# Editing a nanobody against a DUF4265 domain-containing protein

A loop tryptophan, with the largest side chain in the site, is the landmark on this face of the target, a DUF4265 domain-containing protein. Around it lie further loops, strands and short stretches of helix. The binder is a nanobody of 113 residues. All structures and outcomes described here are model predictions, and none comes from an experiment.

Target sequence: MATANGQQTSGTSRTTFEVAFDLSPEAPDWPPVAVERLWGERTAVDSELRLLNVPFFARGVAYGDLVHVRPDHDRRELVFERLNGESGHSTVRITLLDGRARRDVQDRLRAAGCSWETAAQFAALLAVDVPADGDYRALRDWLTARSGEGAIEFQESAISARHLEQVPNFPA

Starting nanobody: DVQLQASGGGSVQAGGSLRLSCVASQNIDDFIALGWYRQVPGSQRERVALIYYGMTRYAGSVEGRFTISRDNAKNSIYLQMNNLKPEDSAVYYCRASDDYVYWGQGTQVTVSS

Predicted complex (target, then binder):
Amino acid sequence: MATANGQQTSGTSRTTFEVAFDLSPEAPDWPPVAVERLWGERTAVDSELRLLNVPFFARGVAYGDLVHVRPDHDRRELVFERLNGESGHSTVRITLLDGRARRDVQDRLRAAGCSWETAAQFAALLAVDVPADGDYRALRDWLTARSGEGAIEFQESAISARHLEQVPNFPA
Amino acid sequence: DVQLQASGGGSVQAGGSLRLSCVASQNIDDFIALGWYRQVPGSQRERVALIYYGMTRYAGSVEGRFTISRDNAKNSIYLQMNNLKPEDSAVYYCRASDDYVYWGQGTQVTVSS
């Protein structure tokens, strides 16, 4: 029993969980949901998860970030409370204002080592993960030029300190 | 075929206000982005204000003075322009986009000193 229980418990120990991020309105009716759920994996620190996907709406967090979570018994879920540590990844959210720009944007993101997610209900919105070792300055300059042409808009949802160091002359 | 009809332009003294309207021929919920652009003769069109997925963006020269809004029931978008300056004088065009970009015909705004 203890032997079988120990082996069964060890073989069924859960290491990944959903984390609920309560979203603040950025505008009337946006974001269109009140909560975004991301996957996280347990670390050696109690009540801490490492994020496993790129946030679509949650701001201030990026892939691989360490987050402190609280169990909410009424909601029966884990809820984000605060950032514990940056992974060095950044999150950028891109909106395609001209659908003809999609291929060029995706090719540029791929060349920069980024990955991205879309959702069917927001097909023109790309949630972009910028890897810690990426050339953020070059990507940001490229995105800024495409925004000036009217092809896209973008938001810097979470920019790591590592990437901020690459852009010493932040636009005012 | 998408049609955008802009109106509400006119002449006003500096410091005054105007409200532009743009009526779409289809439900404006169908578009990804809605906006206002302006053009002075001899120059390229410049972006003034956008709504995209419920977020707003303004040109730096108009931020704090102009407000874009929408009324889905009337298929309309608006630009409230306060504290107008002579450099705001231009033809204003509404724009809507999905996979394609659509333009209204424009409405003249003239701000005198």

Residues are numbered sequentially along each chain, without an antibody numbering scheme. At the start, the nanobody's Tyr53, in CDR2, rests against the tryptophan, target Trp30. Binder Leu50 and Tyr52 lie against target Glu153, which also forms salt bridges with binder Arg47 and Arg57. CDR1 reaches target Ala124, and CDR3 meets target Leu97 and Asp98. Each step edits the nanobody and is compared with the template, the best design so far.

## 1. Y52F

Y52F leaves predicted binding essentially unchanged. Like the tyrosine, the phenylalanine packs against Thr95, Leu97 and Glu153 of the target, and binder Leu50 now touches target Leu97 too. The hydroxyl appears dispensable, but the edit is not retained.

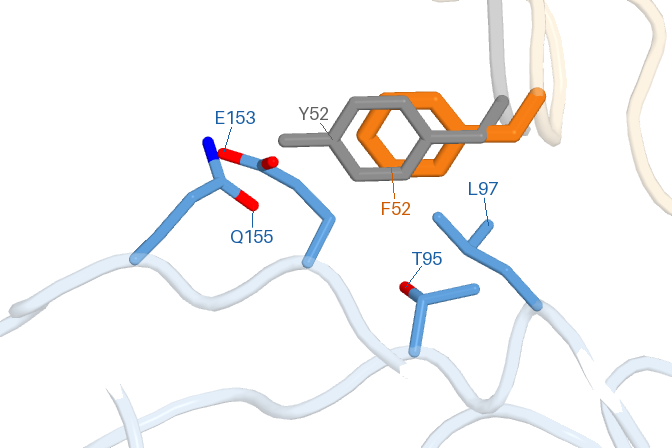
Y52F beside target Thr95, Leu97 and Glu153, with the old side chain gray, the new one orange and target residues blue. These views use one predicted model apiece and draw its polar contacts as dashes; only those that persist from model to model count as bonds in the text.

## 2. Y52R and Y53F

With Y52R and Y53F together, predicted binding is greatly reduced. The model cannot place the variant reliably, so its contacts are unknown. A charged chain may suit the surface around target Leu97 poorly, but the loss of the neighbouring hydroxyl could also matter.

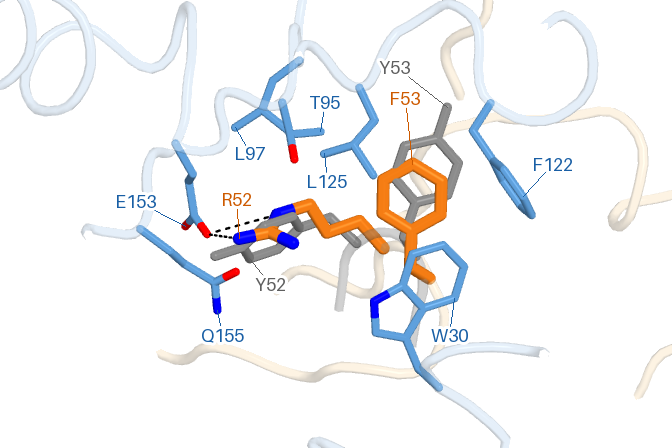
Y52R and Y53F with target Trp30, Thr95, Leu97 and Glu153.

## 3. Y53S

The Y53S variant is expected to be a much weaker binder, and no dependable pose emerges. Binder Tyr53 packs against target Trp30, Thr95, Phe122, Ala124 and Leu125 and hydrogen-bonds to the Ala124 backbone. Serine presumably leaves this largely hydrophobic patch uncovered in the present template.

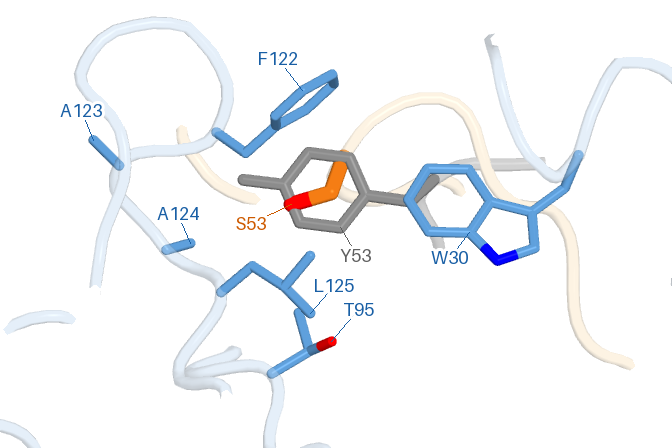
Y53S with target Trp30, Phe122, Ala124 and Leu125.

## 4. Y53N

Y53N also reduces predicted binding sharply, with the pose again uncertain. Asparagine can form hydrogen bonds, but it probably lacks the reach and flat surface to replace the ring.

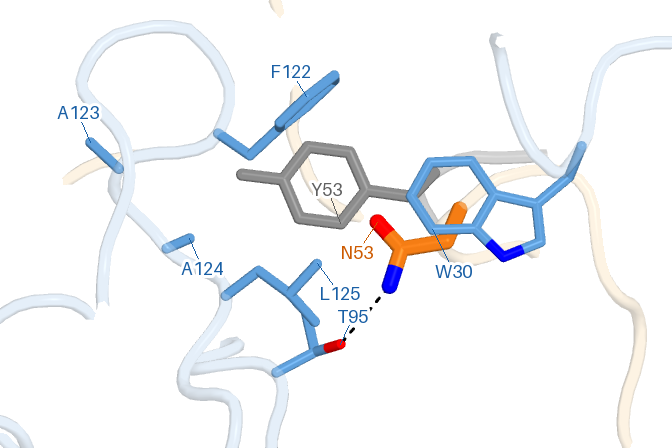
Y53N with target Trp30, Thr95, Phe122 and Leu125.

## 5. Y52F and Y53N

Combining Y52F with Y53N gives what is expected to be a far weaker binder, without a reliable pose. Since Y52F alone is neutral and Y53N alone is damaging, the asparagine is the likely cause. The starting design remains the template.

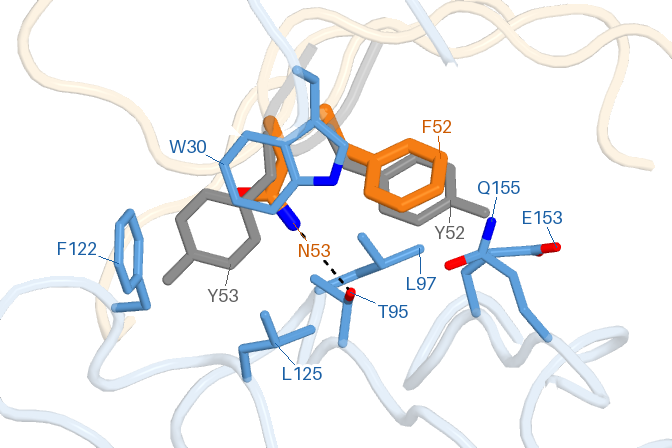
Y52F and Y53N with target Trp30, Thr95, Leu97 and Phe122.

## 6. I32V and Y52F

Predicted binding is improved by I32V with Y52F, and both enter the template. The shorter Val32, in CDR1, still packs on target Ala124, while Phe52 keeps the tyrosine's partners. Binder Leu50 exchanges target Glu153 for Leu97, and binder Arg47 loses its hydrogen bond to the backbone of target Ser147. The neutral result for Y52F alone points to the valine or the combination, although the contacts offer no clear reason.

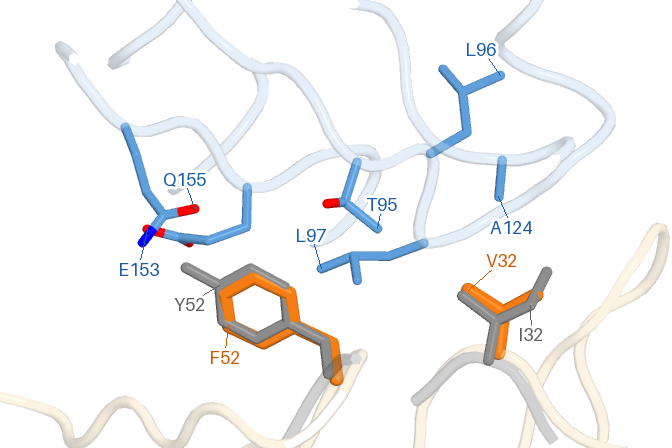
I32V and Y52F with target Thr95, Leu97, Ala124 and Glu153.

## 7. F52Y and G54Y

F52Y paired with G54Y brings a large reduction in predicted binding, and the variant cannot be positioned with confidence. Binder Gly54 only grazes target Ala27 and Trp30. Because tyrosine has already been accommodated at position 52, suspicion falls on the added bulk at 54, though this pair cannot establish that.

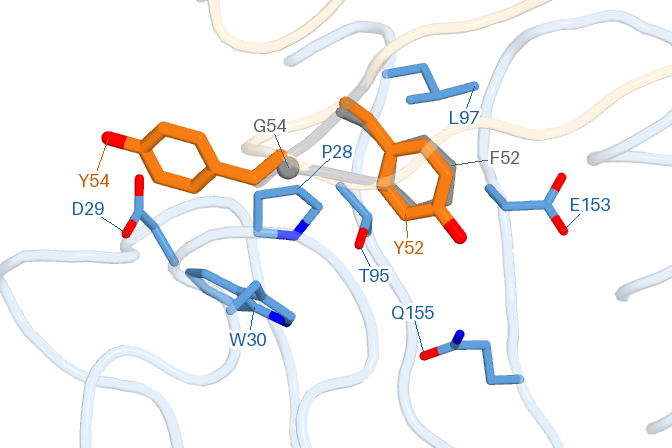
F52Y and G54Y with target Trp30, Thr95, Leu97 and Glu153.

## 8. D30H and D99E

The variant carrying D30H and D99E is expected to be a stronger binder and becomes the template. Binder position 30, in CDR1, has no persistent target contact before or after. In CDR3, Asp99 merely brushes target Asp98, Gly99 and Arg100, whereas the longer Glu99 packs on target Gly99 and forms a backbone-to-backbone hydrogen bond with it. That closer fit is a plausible explanation, but neither edit is tested alone.

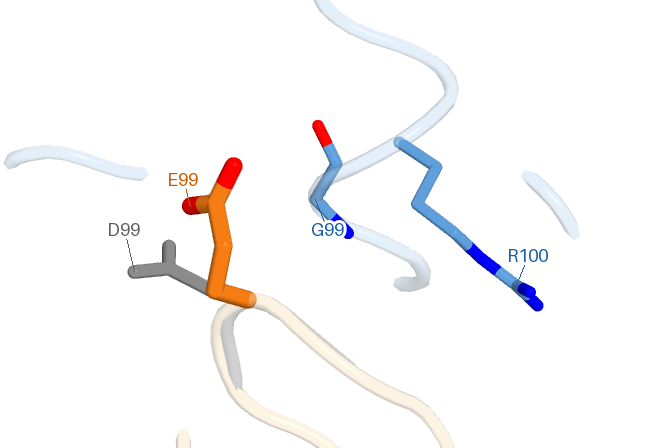
D99E beside target Gly99 and Arg100.

## 9. G54Y

On its own, G54Y reduces predicted binding. The tyrosine packs against target Trp30, and binder Leu50 regains target Glu153, so the added contacts do not explain the loss. Glycine may permit a backbone shape in this CDR2 turn that other residues adopt less easily. It stays in the template.

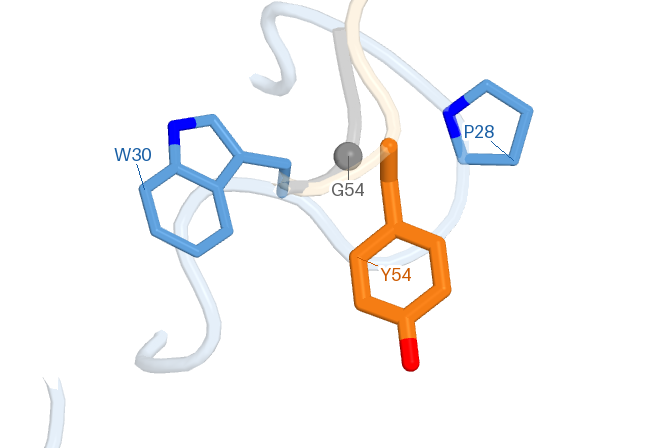
G54Y beside target Pro28 and Trp30.

## 10. Y53H

Y53H is expected to make a much weaker binder. Histidine keeps target Trp30 and Thr95 and hydrogen-bonds to the latter, but loses target Phe122, Ala124 and Leu125, including the bond to the Ala124 backbone. The smaller ring seems to leave that part of the patch bare, with nothing else moving in to cover it.

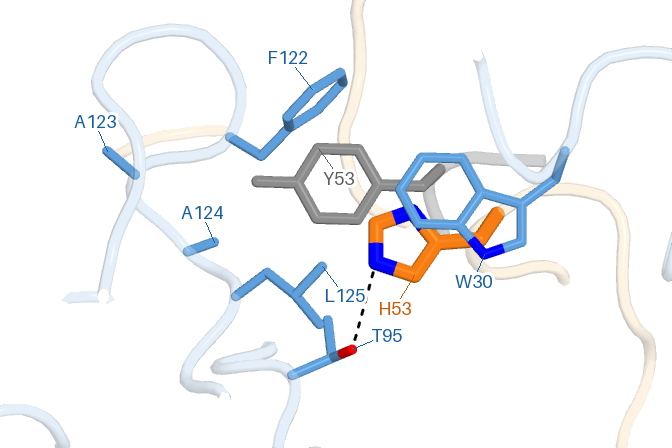
Y53H with target Trp30, Thr95, Phe122, Ala124 and Leu125.

## 11. R57E and E99N

Predicted binding is reduced when R57E accompanies E99N. Binder Glu57 still packs on target Glu153, but two like charges now stand where there was a salt bridge. Binder Asn99 loses the packing and backbone bond with target Gly99. Either change could be responsible, and neither is kept.

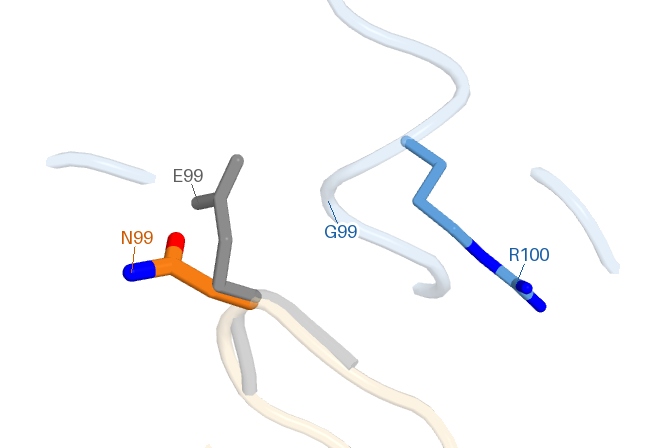
E99N beside target Gly99 and Arg100.

## 12. Y53S

Applied to the current template, Y53S improves predicted binding and is carried forward. The nanobody shifts its pose. Ser53 packs on target Trp30, makes a backbone hydrogen bond to it, and also hydrogen-bonds to target Gln155. Binder Val32 now reaches target Thr95 and Phe122, part of the tyrosine's former surface, and binder Leu50 regains target Glu153. In this pose binder Glu99 forms a salt bridge with target Arg102 and packs on target Ala123.

Some contacts are given up: binder Phe52 leaves target Leu97, binder Met55 leaves target Trp30, and binder Arg95 loses its bond to the backbone of target Gly150.

The same edit greatly reduces predicted binding in step 3, so its effect depends on the edits retained since then. Val32 may help by covering the vacated patch, but its role is not isolated.

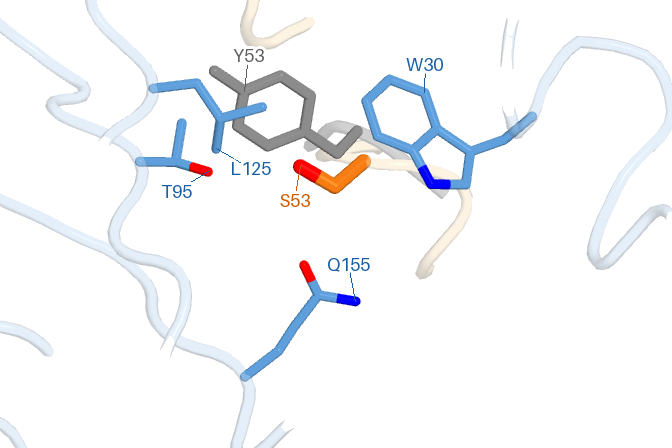
Y53S with target Trp30, Thr95, Leu125 and Gln155, the old binder laid onto the new pose.

## 13. L50I and E99R

L50I with E99R is expected to yield a far weaker binder. Binder Ile50 keeps target Leu97 but loses Glu153. Binder Arg99 finds no stable partner, forfeiting the salt bridge to target Arg102 and the packing on Ala123. Binder Val101 also leaves target Asp98, although binder Ser53 gains a hydrogen bond to target Thr95. Repulsion between the arginines is a reasonable suspect, but the isoleucine may contribute.

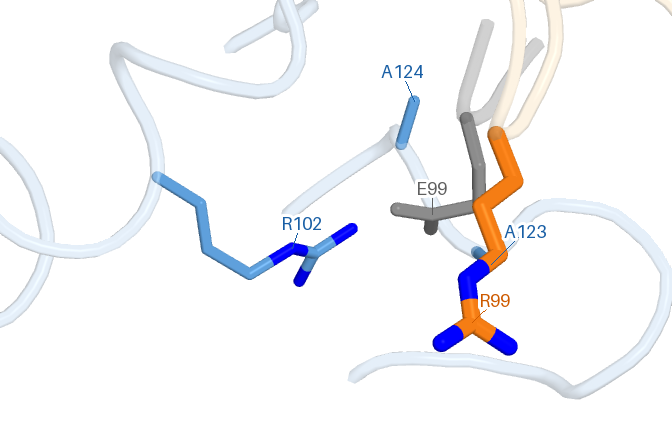
E99R with target Arg102, Ala123 and Ala124.

## 14. L50F and D98Y

Predicted binding falls steeply with L50F and D98Y, and no trustworthy pose is found. Binder Leu50 fits against target Leu97 and Glu153, while binder Asp98 only skirts target Leu96 and Ala124. An aromatic ring might crowd either location.

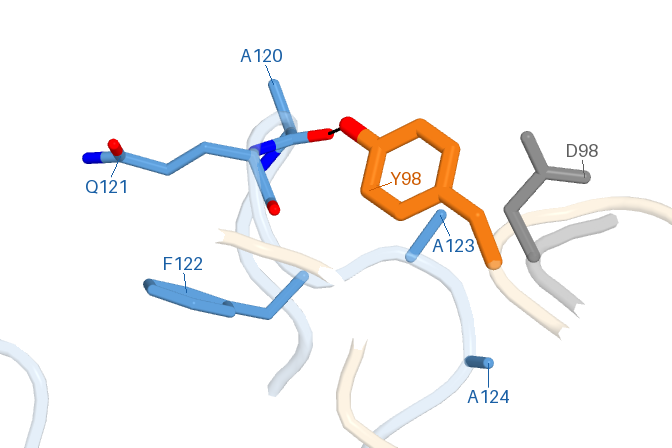
D98Y with target Gln121, Phe122, Ala123 and Ala124.

## 15. F52K

F52K greatly reduces predicted binding and leaves the pose unresolved. Binder Phe52 lies across target Thr95, Glu153 and Gln155. Although lysine could in principle pair with the glutamate, this strand surface seems to need a flat ring, a reading consistent with the arginine variant in step 2.

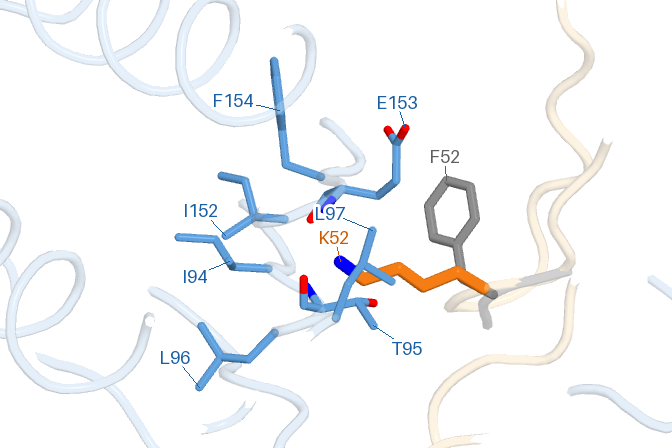
F52K with target Thr95, Leu97 and Glu153, the variant laid onto the earlier design's pose.

## 16. R57I and D98N

A much weaker binder is expected from R57I with D98N. Binder Ile57 packs on target Glu153 but cannot form the salt bridge, and binder Asn98 remains peripheral. Binder Leu50 loses target Glu153, while binder Ser53 gains a hydrogen bond to target Thr95. The missing positive charge is the likelier cause, though the edits are not separated.

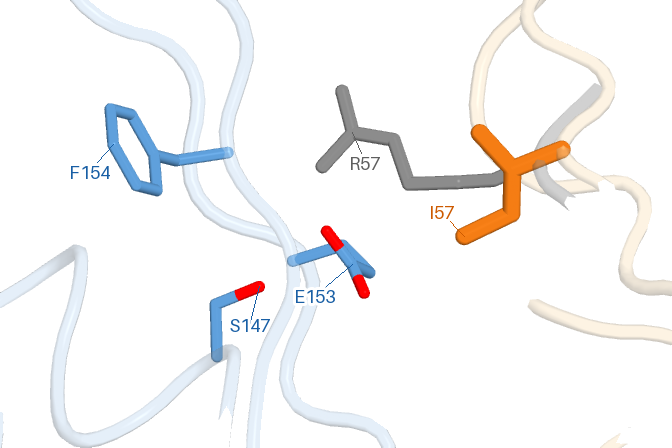
R57I with target Ser147, Glu153 and Phe154.

## 17. D29N and G54N

D29N and G54N together leave predicted binding much reduced. Binder position 29 only brushes target Phe122 in either form. Binder Asn54 hydrogen-bonds to target Glu26 and Gln155 and packs on Glu26 and Trp30, and binder Asn72 gains a bond to target Asp29. However, binder Ser53 loses its backbone bond to target Trp30. As in step 9, replacing the glycine may distort the turn, although D29N cannot be excluded.

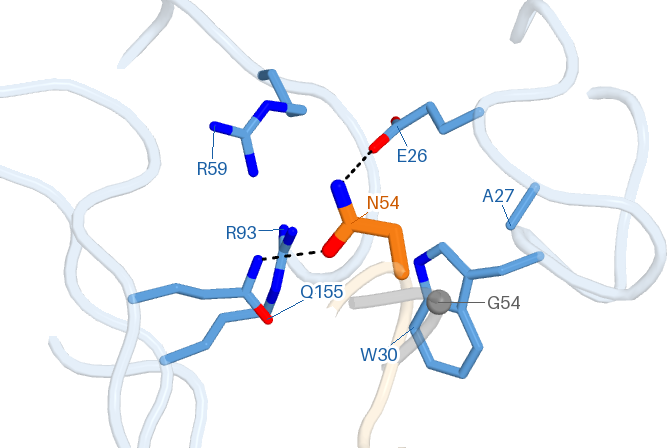
G54N with target Glu26, Ala27, Trp30 and Gln155.

## 18. R57K

Predicted binding is improved by R57K, which is retained. Lysine preserves the salt bridge to target Glu153, packs against that residue, and adds a hydrogen bond to target Ser147. Its compact charged tip may fit between the two better than arginine's broad guanidinium group.

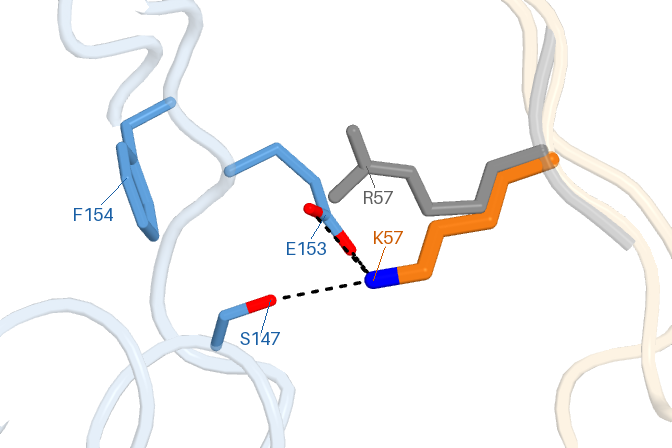
R57K with target Ser147, Glu153 and Phe154.

## What the target favors

The best design carries D30H, I32V, Y52F, Y53S, R57K and D99E. It is expected to be a much stronger binder than the starting nanobody, and its interface is modelled with confidence.

Final nanobody: DVQLQASGGGSVQAGGSLRLSCVASQNIDHFVALGWYRQVPGSQRERVALIFSGMTKYAGSVEGRFTISRDNAKNSIYLQMNNLKPEDSAVYYCRASDEYVYWGQGTQVTVSS

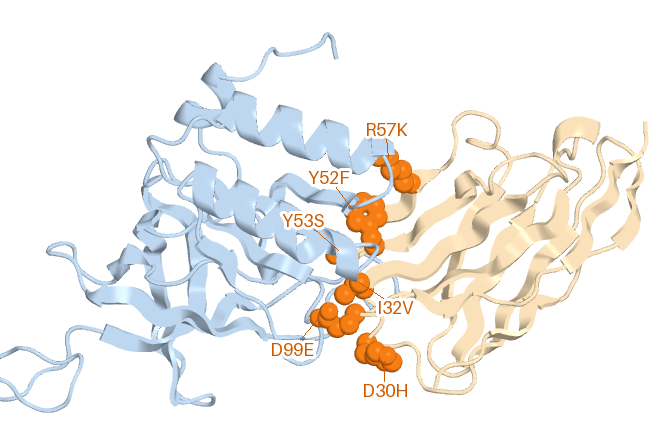
The final complex, with the target pale blue, the binder pale orange and the side chains that differ from the start as orange spheres.

The predictions favor complementary charges at two places. Target Glu153 pairs with binder Arg47 and a basic residue at 57, preferably lysine, while target Arg102 pairs with binder Glu99. Between them, the favored packing uses an aromatic ring at binder position 52 over target Thr95, Glu153 and Gln155, leucine at 50 against target Leu97, and valine at 32 against target Thr95, Phe122 and Ala124.

Beside target Trp30, the preference at binder position 53 depends on context. Tyrosine is favored in the original pose, and serine only with the earlier retained edits and the shifted pose. Glycine remains the preferred neighbour at 54.

The predictions disfavor a positive charge at binder position 52, asparagine or histidine at 53, and larger residues at 54, even when these add contacts. On the less certain evidence of paired edits, they also argue against removing or reversing the charges at 57 and 99, or replacing Leu50 or Asp98 in the binder.